The target was a phosphoadenosine phosphosulphate reductase domain-containing protein from Nitrososphaerota, possibly one domain of it: MGKFTQQELDEANKTLSTPEDCLKWAFDNLHPKLAKASSFGAEDAAIIDMMFKINSDSRLFTLETGRLPKETFDAIEQVEQRYNTKIEKLYPDPNEVEKMIEEKGLNCFYDSIENRKLCCGIRKVHPMNKMLATLDGWITGLRNDQNRIVLVLACSKLMKCMEIL

The starting binder was a 74-residue minibinder: HDPFEEIQQDIAAYLAMFAMDGGDDDDDDARKAERLFDLLEKLVKLKEALENGDSDDVEEEFQEIIDEFEEVVQ

Backbone model:
């Protein structure tokens, strides 16, 4: 359940004209139940840097699926060192993973579309939903169809979209 | 409970997931994230229309949002 009505968010959204203003608003109203969903690619770097300039206690999280590439682990370490922070790593529920393996086998991902949806649900969507339920707001970066980076601030039901470039 | 809230929560989770997965090695996930953002905007507008009593087509538009969401996450 959100801290603000949809109308209150719509009105705030009209007054926020820069990514920095949007992030400052988010910290003023949502911290410490505010965190950034991060892939640690190039598009996230600008948003992460802006967040830490505003608040040194900025929260970042990412999915730890057990299958992340080495480059992603390296990026996580670099960010943790650069900002003197600890990134929250979201793990699947071990009981759900164990049950899936017992019923479908270790390589269930490759067996069918239905099994791929089950595996993705357990490893990604369920941990994501659990994390988002603890927050009053969350931040992510998107790449639009012109390859420009967009800041997204989600406050309960409202999304704010601001191009950064 | 509010069906708009339920579908909005699901779309938001997948949006965050695809935004986090959409590095340079899979432009498809970045496009999925953008499509899901567009669906959230449509859902917000549709909910406002329902609350204002302005649309007889709300059920049809809601189903269209669900259908596209399911297509994106396949």
């Amino acid at each position: 359940m959100g801290k603000f009505t949809q109308q209150e968010l719509d009105e705030a959204n009209k007054t926020l004209s820069t990514p920095e203003d949007c992030l400052k608003w988010a910290f003023d109203n949502l911290h410490p139940k505010l965190a950034k969903a991060s892939s640690f690619g190039a598009e996230d770097a600008a948003i992460i840097d802006m967040m830490f300039k505003i608040n040194s206690d900025s929260r970042l999280f990412t999915l730890e699926t057990g299958r992340l590439p080495k480059e992603t682990f390296d990026a996580i370490e670099q960010v943790e060192q650069r900002y003197n922070t600890k990134i929250e790593k979201l793990y699947p529920d071990p009981n759900e993973v164990e049950k899936m393996i017992e019923e479908k086998g270790l390589n269930c991902f490759y067996d069918s579309i239905e099994n791929r949806k089950l595996c993705c649900g357990i490893r990604k969507v369920h941990p994501m939903n659990k994390m988002l339920a603890t927050l009053d707001g969350w931040i992510t970066g998107l790449r639009n169809d012109q390859n420009r980076i967009v800041l997204v601030l989600a406050c309960s039901k409202l999304m704010k979209c601001m191009e950064i470039l | 409970h509010d069906p708009f809230e339920e579908i909005q929560q699901d779309i938001a989770a997948y949006l965050a997931m695809f935004a986090m997965d959409g590095g340079d090695d899979d432009d498809d996930d970045a496009r999925k994230a953008e499509r899901l953002f567009d669906l959230l905007e449509k859902l917000v507008k549709l909910k406002e229309a329902l609350e204002n009593g302005d649309s007889d087509d709300v059920e049809e538009e809601f189903q269209e949002i669900i259908d596209e969401f399911e297509e994106v996450v396949q």

The site combined a largely nonpolar surface (target A37, L63, V125, M128, W138 and L142) with polar and charged groups (target S39, K124, R143 and K160). The binder's first helix lay against that surface, while its second reached target L142, N144 and Q6. All structures and outcomes here were computed, so each verdict reflects a prediction rather than an assay. Each design added mutations to the baseline, the best binder up to that point.

For the Q8W variant, the interface was predicted to bind better, and it became the baseline. Q8, in the first helix, had only grazed target S156, K157 and L158. The tryptophan packed against all of them and against V152, while binder E5 gained hydrogen bonds to target S156. The broad indole ring probably filled space that glutamine had left open, outweighing binder L15's lost contact with target L142.

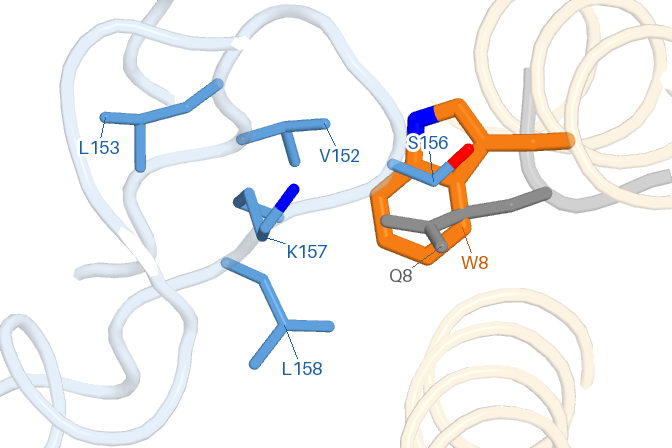
Q8W beside target V152, S156, K157 and L158, with the old side chain gray, the new one orange and target residues blue. Only one of the repeated predictions is pictured each time, with dashes for its possible hydrogen bonds; the discussion ignores those that don't recur across predictions.

For the binder carrying M20F+D27K+F37K, predicted association was strongly disfavored, and the baseline stood. No reliable binding pose emerged. M20 had nestled among target A37, S38, F61, T62, L63 and M128, D27 had brushed target R143, and F37 had covered target L142, V150, L158 and K160. A rigid ring in a close space, a positive charge near arginine, or a lysine on a greasy patch could each have been responsible.

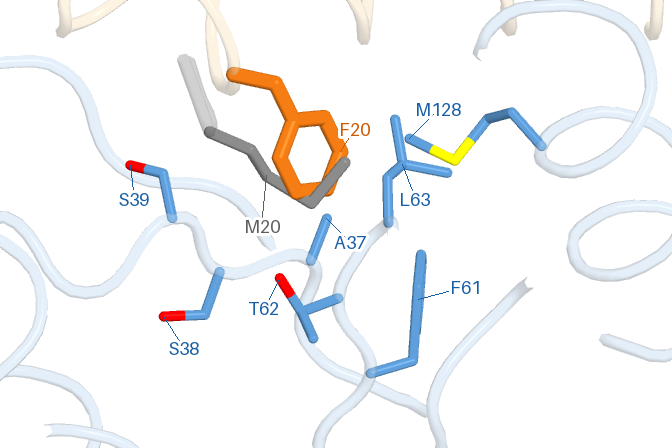
M20F with target A37, S38, F61, T62, L63 and M128.

A30L+F37V, in the second helix, disfavored modelled binding and was dropped. L30 added target L142 to the R143 contact that alanine had made, but V37 exchanged the phenylalanine's broad footprint for target L151 alone. Binder E34 also lost its hydrogen bond to target N144. The cost could not be assigned to either mutation.

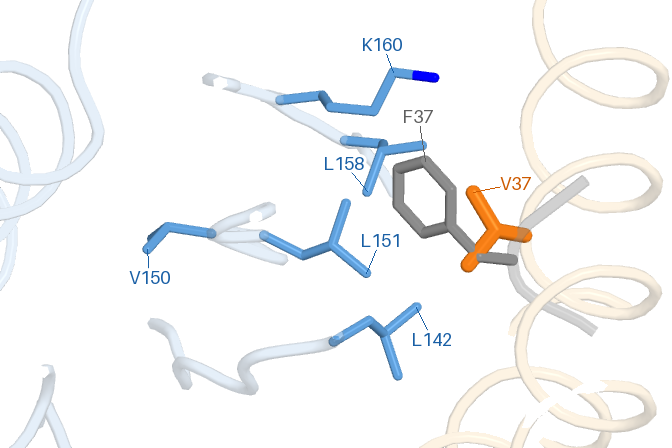
F37V with target L142, V150, L151, L158 and K160.

The E41I variant's predicted affinity was far lower than the baseline's, and it was discarded. E41, in the second helix, had rested on target L158 and formed a salt bridge with K160. With isoleucine there, the complex could not be modelled with confidence, which suggested that the charge pair helped to locate this helix.

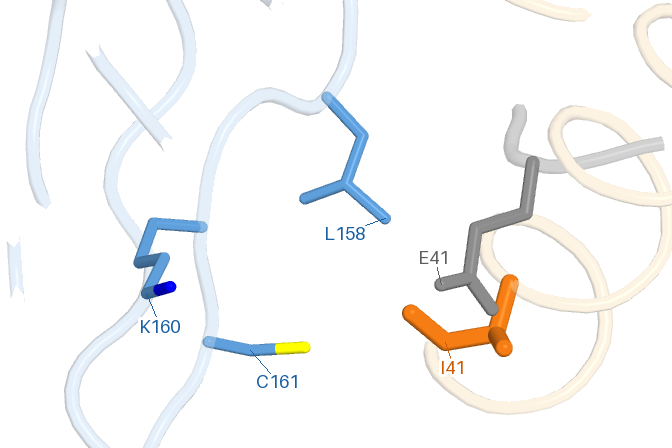
E41I near target L158, K160 and C161.

The E41V mutation compromised predicted affinity and was also set aside. Valine made no lasting contact with the target, and binder E5 lost its hydrogen bonds to target S156. Like isoleucine, valine cannot pair with a lysine and is less suited to a helix than glutamate, which might explain both losses.

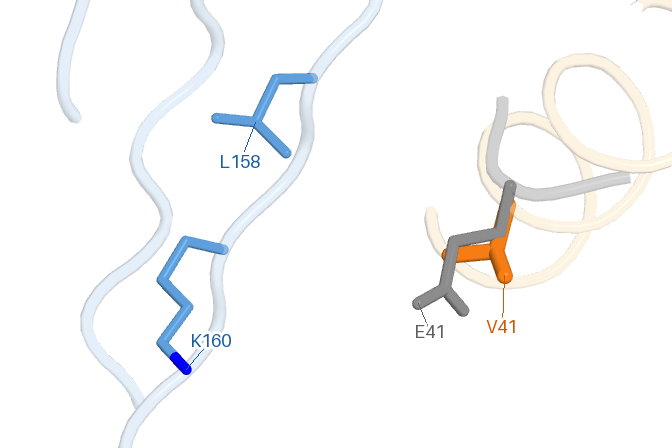
E41V near target L158 and K160.

For the D24R variant, the interface was computed to bind better, giving a new baseline. D24, at the end of the first helix, had hydrogen-bonded through its backbone to target R143, whereas the arginine packed on target S39. Its length probably let it reach surface that aspartate could not, and its charge may have suited the nearby target E71.

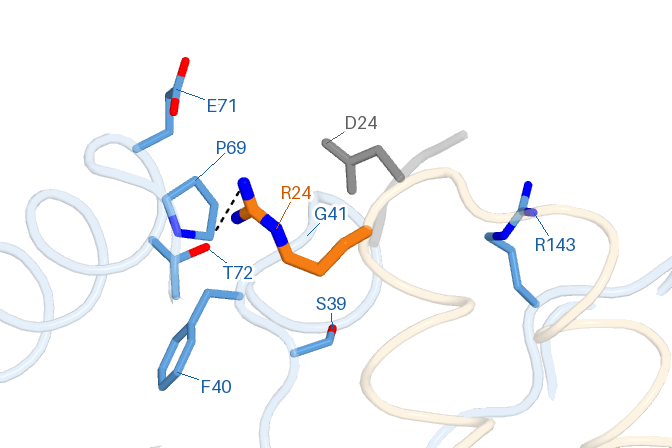
D24R among target S39, F40, G41, E71, T72 and R143.

For the binder carrying R24Y+A30L, association was strongly disfavored in the model, and R24 and A30 were retained. Tyrosine only skimmed target S39, P69 and T72, and L30 lost even alanine's faint contact with target R143 and N144. Binder L15 came off target W138, and the backbone hydrogen bond from binder G22 to target R143 disappeared. The larger nonpolar groups seemed to unsettle the fit, though their effects were not separated.

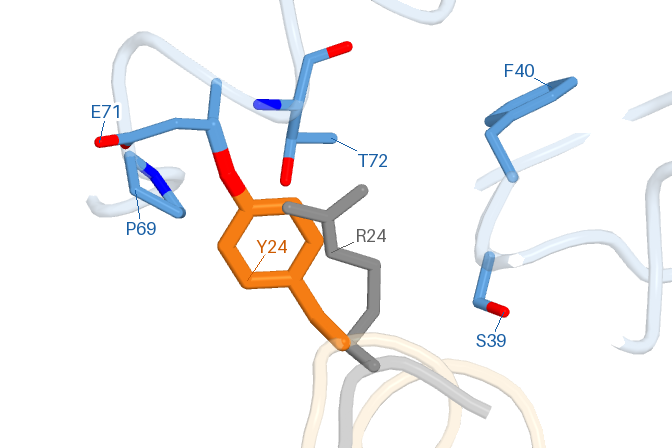
R24Y near target S39, P69 and T72.

M20I+D21E+E48D favored predicted binding, and all three mutations entered the baseline. I20 kept target A37, S38 and T62 from methionine's wider set of partners. D21 had by now been barely in reach of target K124, and the longer glutamate formed a salt bridge with it. In the second helix, the shorter D48 withdrew from target Q6 and from the like charge of target D10. Improved electrostatics were a plausible contributor, but this design did not apportion the credit.

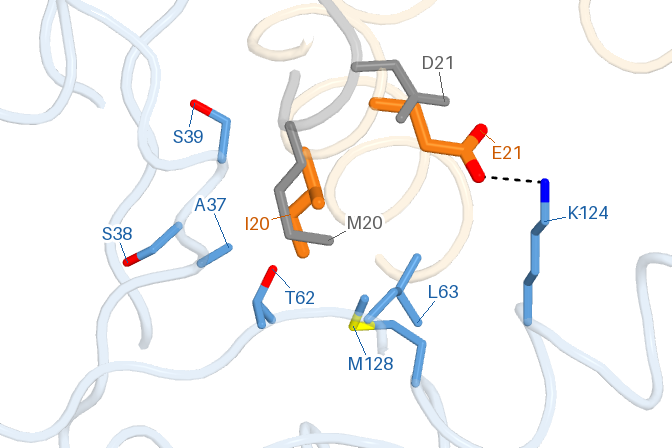
M20I and D21E with target A37, S38, T62, L63, K124 and M128.

The N52R variant's affinity appeared, by prediction, about the same as the baseline's, and the mutation was not kept. Neither side chain touched the target consistently from this part of the second helix, so the added charge apparently had no partner.

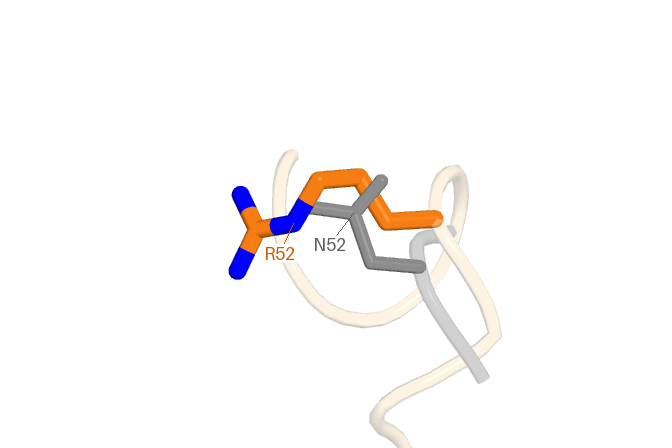
N52R, with no target residue near enough to be shown.

The E34Q mutation spared predicted affinity and left the baseline unchanged. E34, in the second helix, had packed on target N144 and hydrogen-bonded to the backbone of R143 and N144. Glutamine made only glancing contact with target L142 and N144. Those hydrogen bonds seemed to contribute little overall, perhaps because water could satisfy the same groups.

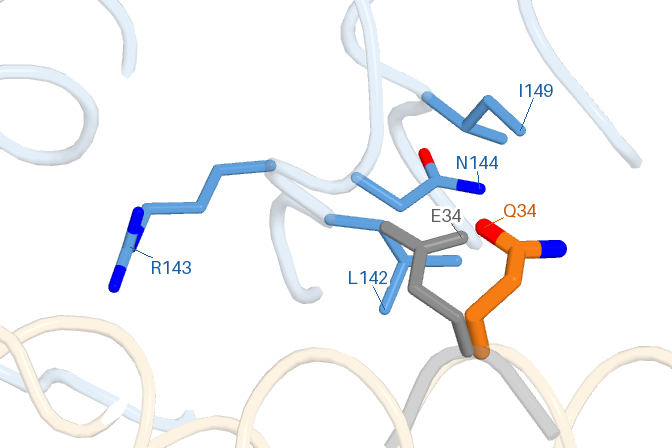
E34Q beside target L142, R143 and N144.

For the G23E variant, the interface was expected to bind worse, so glycine stayed. G23, near the end of the first helix, had lain lightly against target S39, G41, E43 and R143. Glutamate packed on S39 but brought its negative charge close to E43, and binder I20 lost contact with target S38. Crowding, compounded by repulsion, was a likely cause.

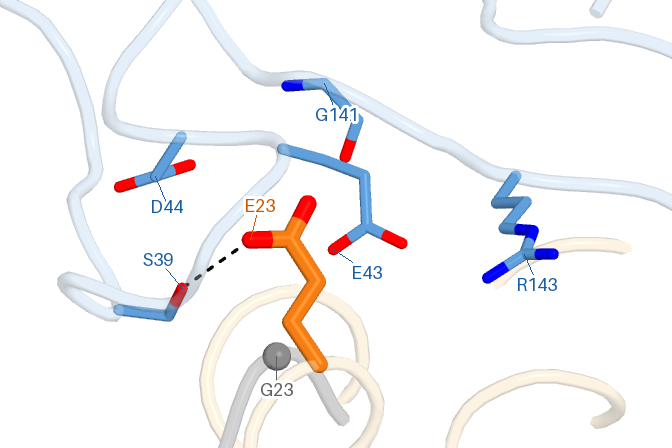
G23E among target S39, E43, D44, G141 and R143.

For the binder carrying M17W, computed association was on par with the baseline, which remained in place. M17, in the first helix, had packed on target L63, C120, K124 and V125, while tryptophan held only L63 and V125. The position seemed to tolerate a large hydrophobic ring without profiting from it.

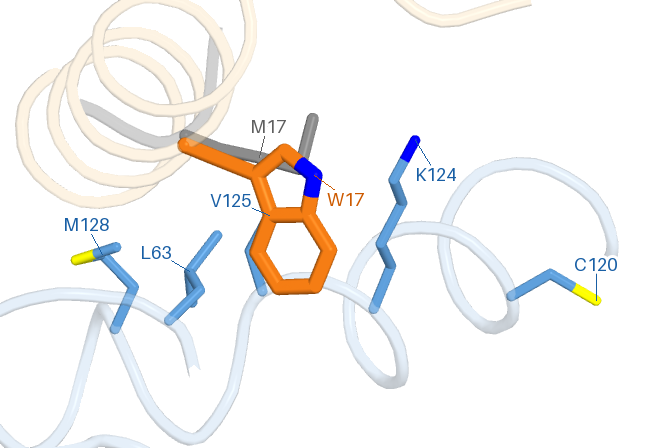
M17W against target L63, C120, K124, V125 and M128.

I20M, a reversion within the binding region, disfavored predicted binding, and isoleucine was kept. Methionine added target L63 and M128 to the A37, S38 and T62 contacts, so wider contact did not explain the result. The compact, less flexible isoleucine may have fitted at a lower cost. This design showed that isoleucine was preferred in its own right on this background.

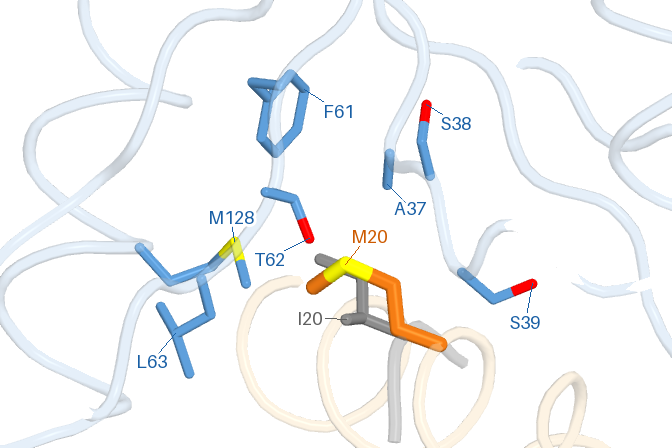
I20M with target A37, S38, T62, L63 and M128.

The A12S+F37V variant's modelled affinity was higher, and it became the baseline. S12, in the first helix, stayed at the fringe of target L132 and W138 and also brushed L153. V37 packed on target L142 and L151, giving up phenylalanine's contacts with V150, L158 and K160, and binder D25 gained a salt bridge with target R143. F37V had earlier been part of a losing design, so its value may have depended on its companions, or A12S may have supplied the gain.

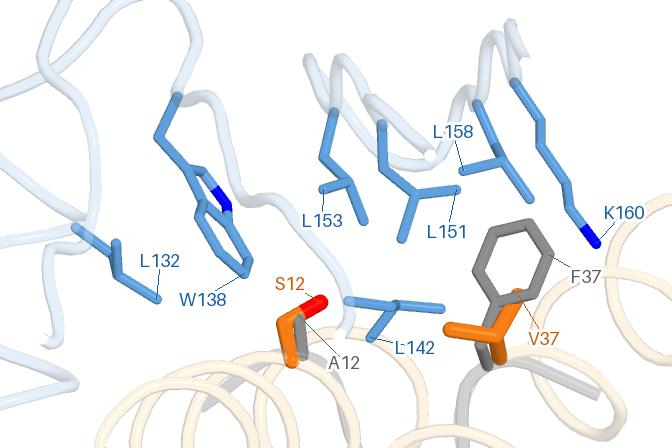
A12S and F37V with target L132, W138, L142, L151 and L153.

The G23H mutation compromised computed affinity and was rejected. Histidine found no stable partner, and target R143 lost both its hydrogen bond to the backbone of binder G22 and its salt bridges to binder D25 and D27. Since glutamate had also fared poorly here, the position probably needed glycine's small size or backbone freedom.

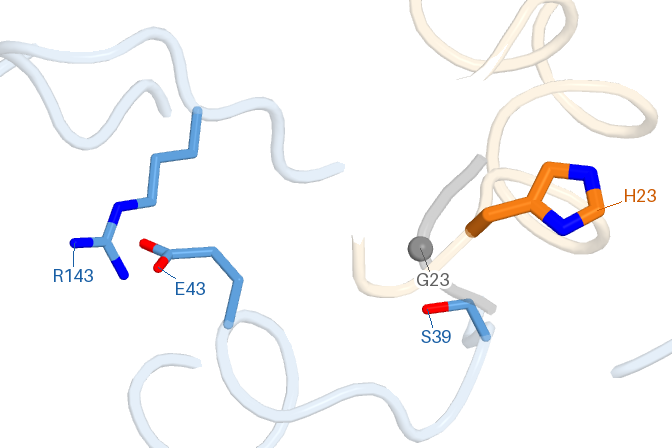
G23H near target S39, E43 and R143.

For the L15A+E34N+V58P variant, the interface was predicted to bind worse, and none of the mutations was adopted. Alanine kept only a trace of L15's packing on target W138. N34 packed on target L142 and hydrogen-bonded to R143 and N144, more than glutamate had managed in this baseline, but binder D25 lost its salt bridge. Position 58 lay away from the target in the third helix, where proline might have disturbed the fold. Lost hydrophobic packing and a strained helix were both possible causes.

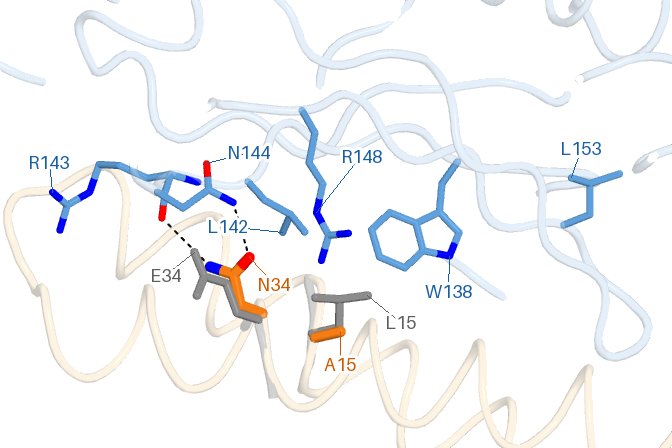
L15A and E34N with target W138, L142, R143 and N144.

For the binder carrying E41A+V44A, predicted association was disfavored, and the baseline held. A41 lost the salt bridge to target K160 and only grazed L158, whereas A44 still packed on target Q6 as valine had. The bridge from binder D25 to target R143 also broke. Although not isolated here, the loss of E41 fitted the earlier results at that position.

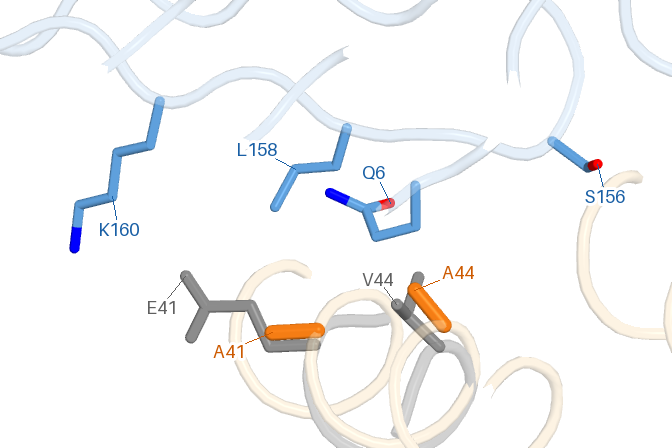
E41A and V44A with target Q6, S156, L158 and K160.

The best design overall carried Q8W+A12S+M20I+D21E+D24R+F37V+E48D. It was predicted to bind far better than the starting binder, with a confidently modelled interface, and its sequence was: HDPFEEIWQDISAYLAMFAIEGGRDDDDDARKAERLVDLLEKLVKLKDALENGDSDDVEEEFQEIIDEFEEVVQ

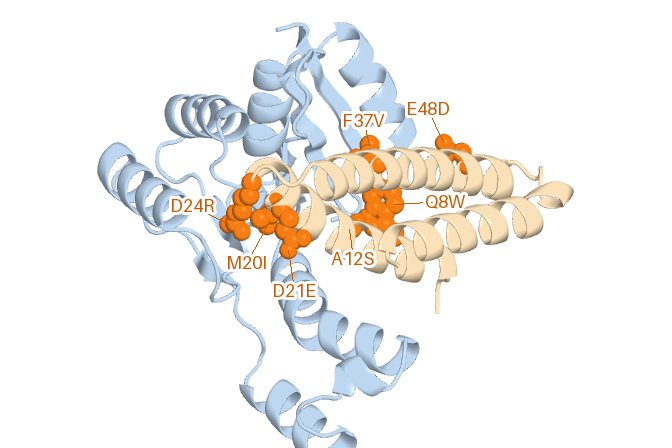
The final complex, with the target pale blue, the binder pale orange and side chains that differ from the start shown as orange spheres.

The predictions favored a first helix with a hydrophobic face: a large aromatic at position 8 against target S156 and K157, Y14 on target V125, L15 and A16 on target W138, methionine or tryptophan at 17 by target L63, and isoleucine rather than methionine at 20 against target A37 and S38. At the helix end they favored glycine at 23 and arginine at 24, which in the final model hydrogen-bonded to target T62 and the backbone of S39. Valine or phenylalanine at 37 could cover target L142.

Around this core, the favored design matched the target's positive charges with acids: E21 with K124, D25 and D27 with R143, and E41 with K160, the last being the best supported by single mutations. Positions 34 and 52 each tolerated a polar exchange. The predictions argued most clearly against replacing E41 with a nonpolar residue or crowding position 23, and more tentatively against leucine at 30, which appeared only in losing combinations.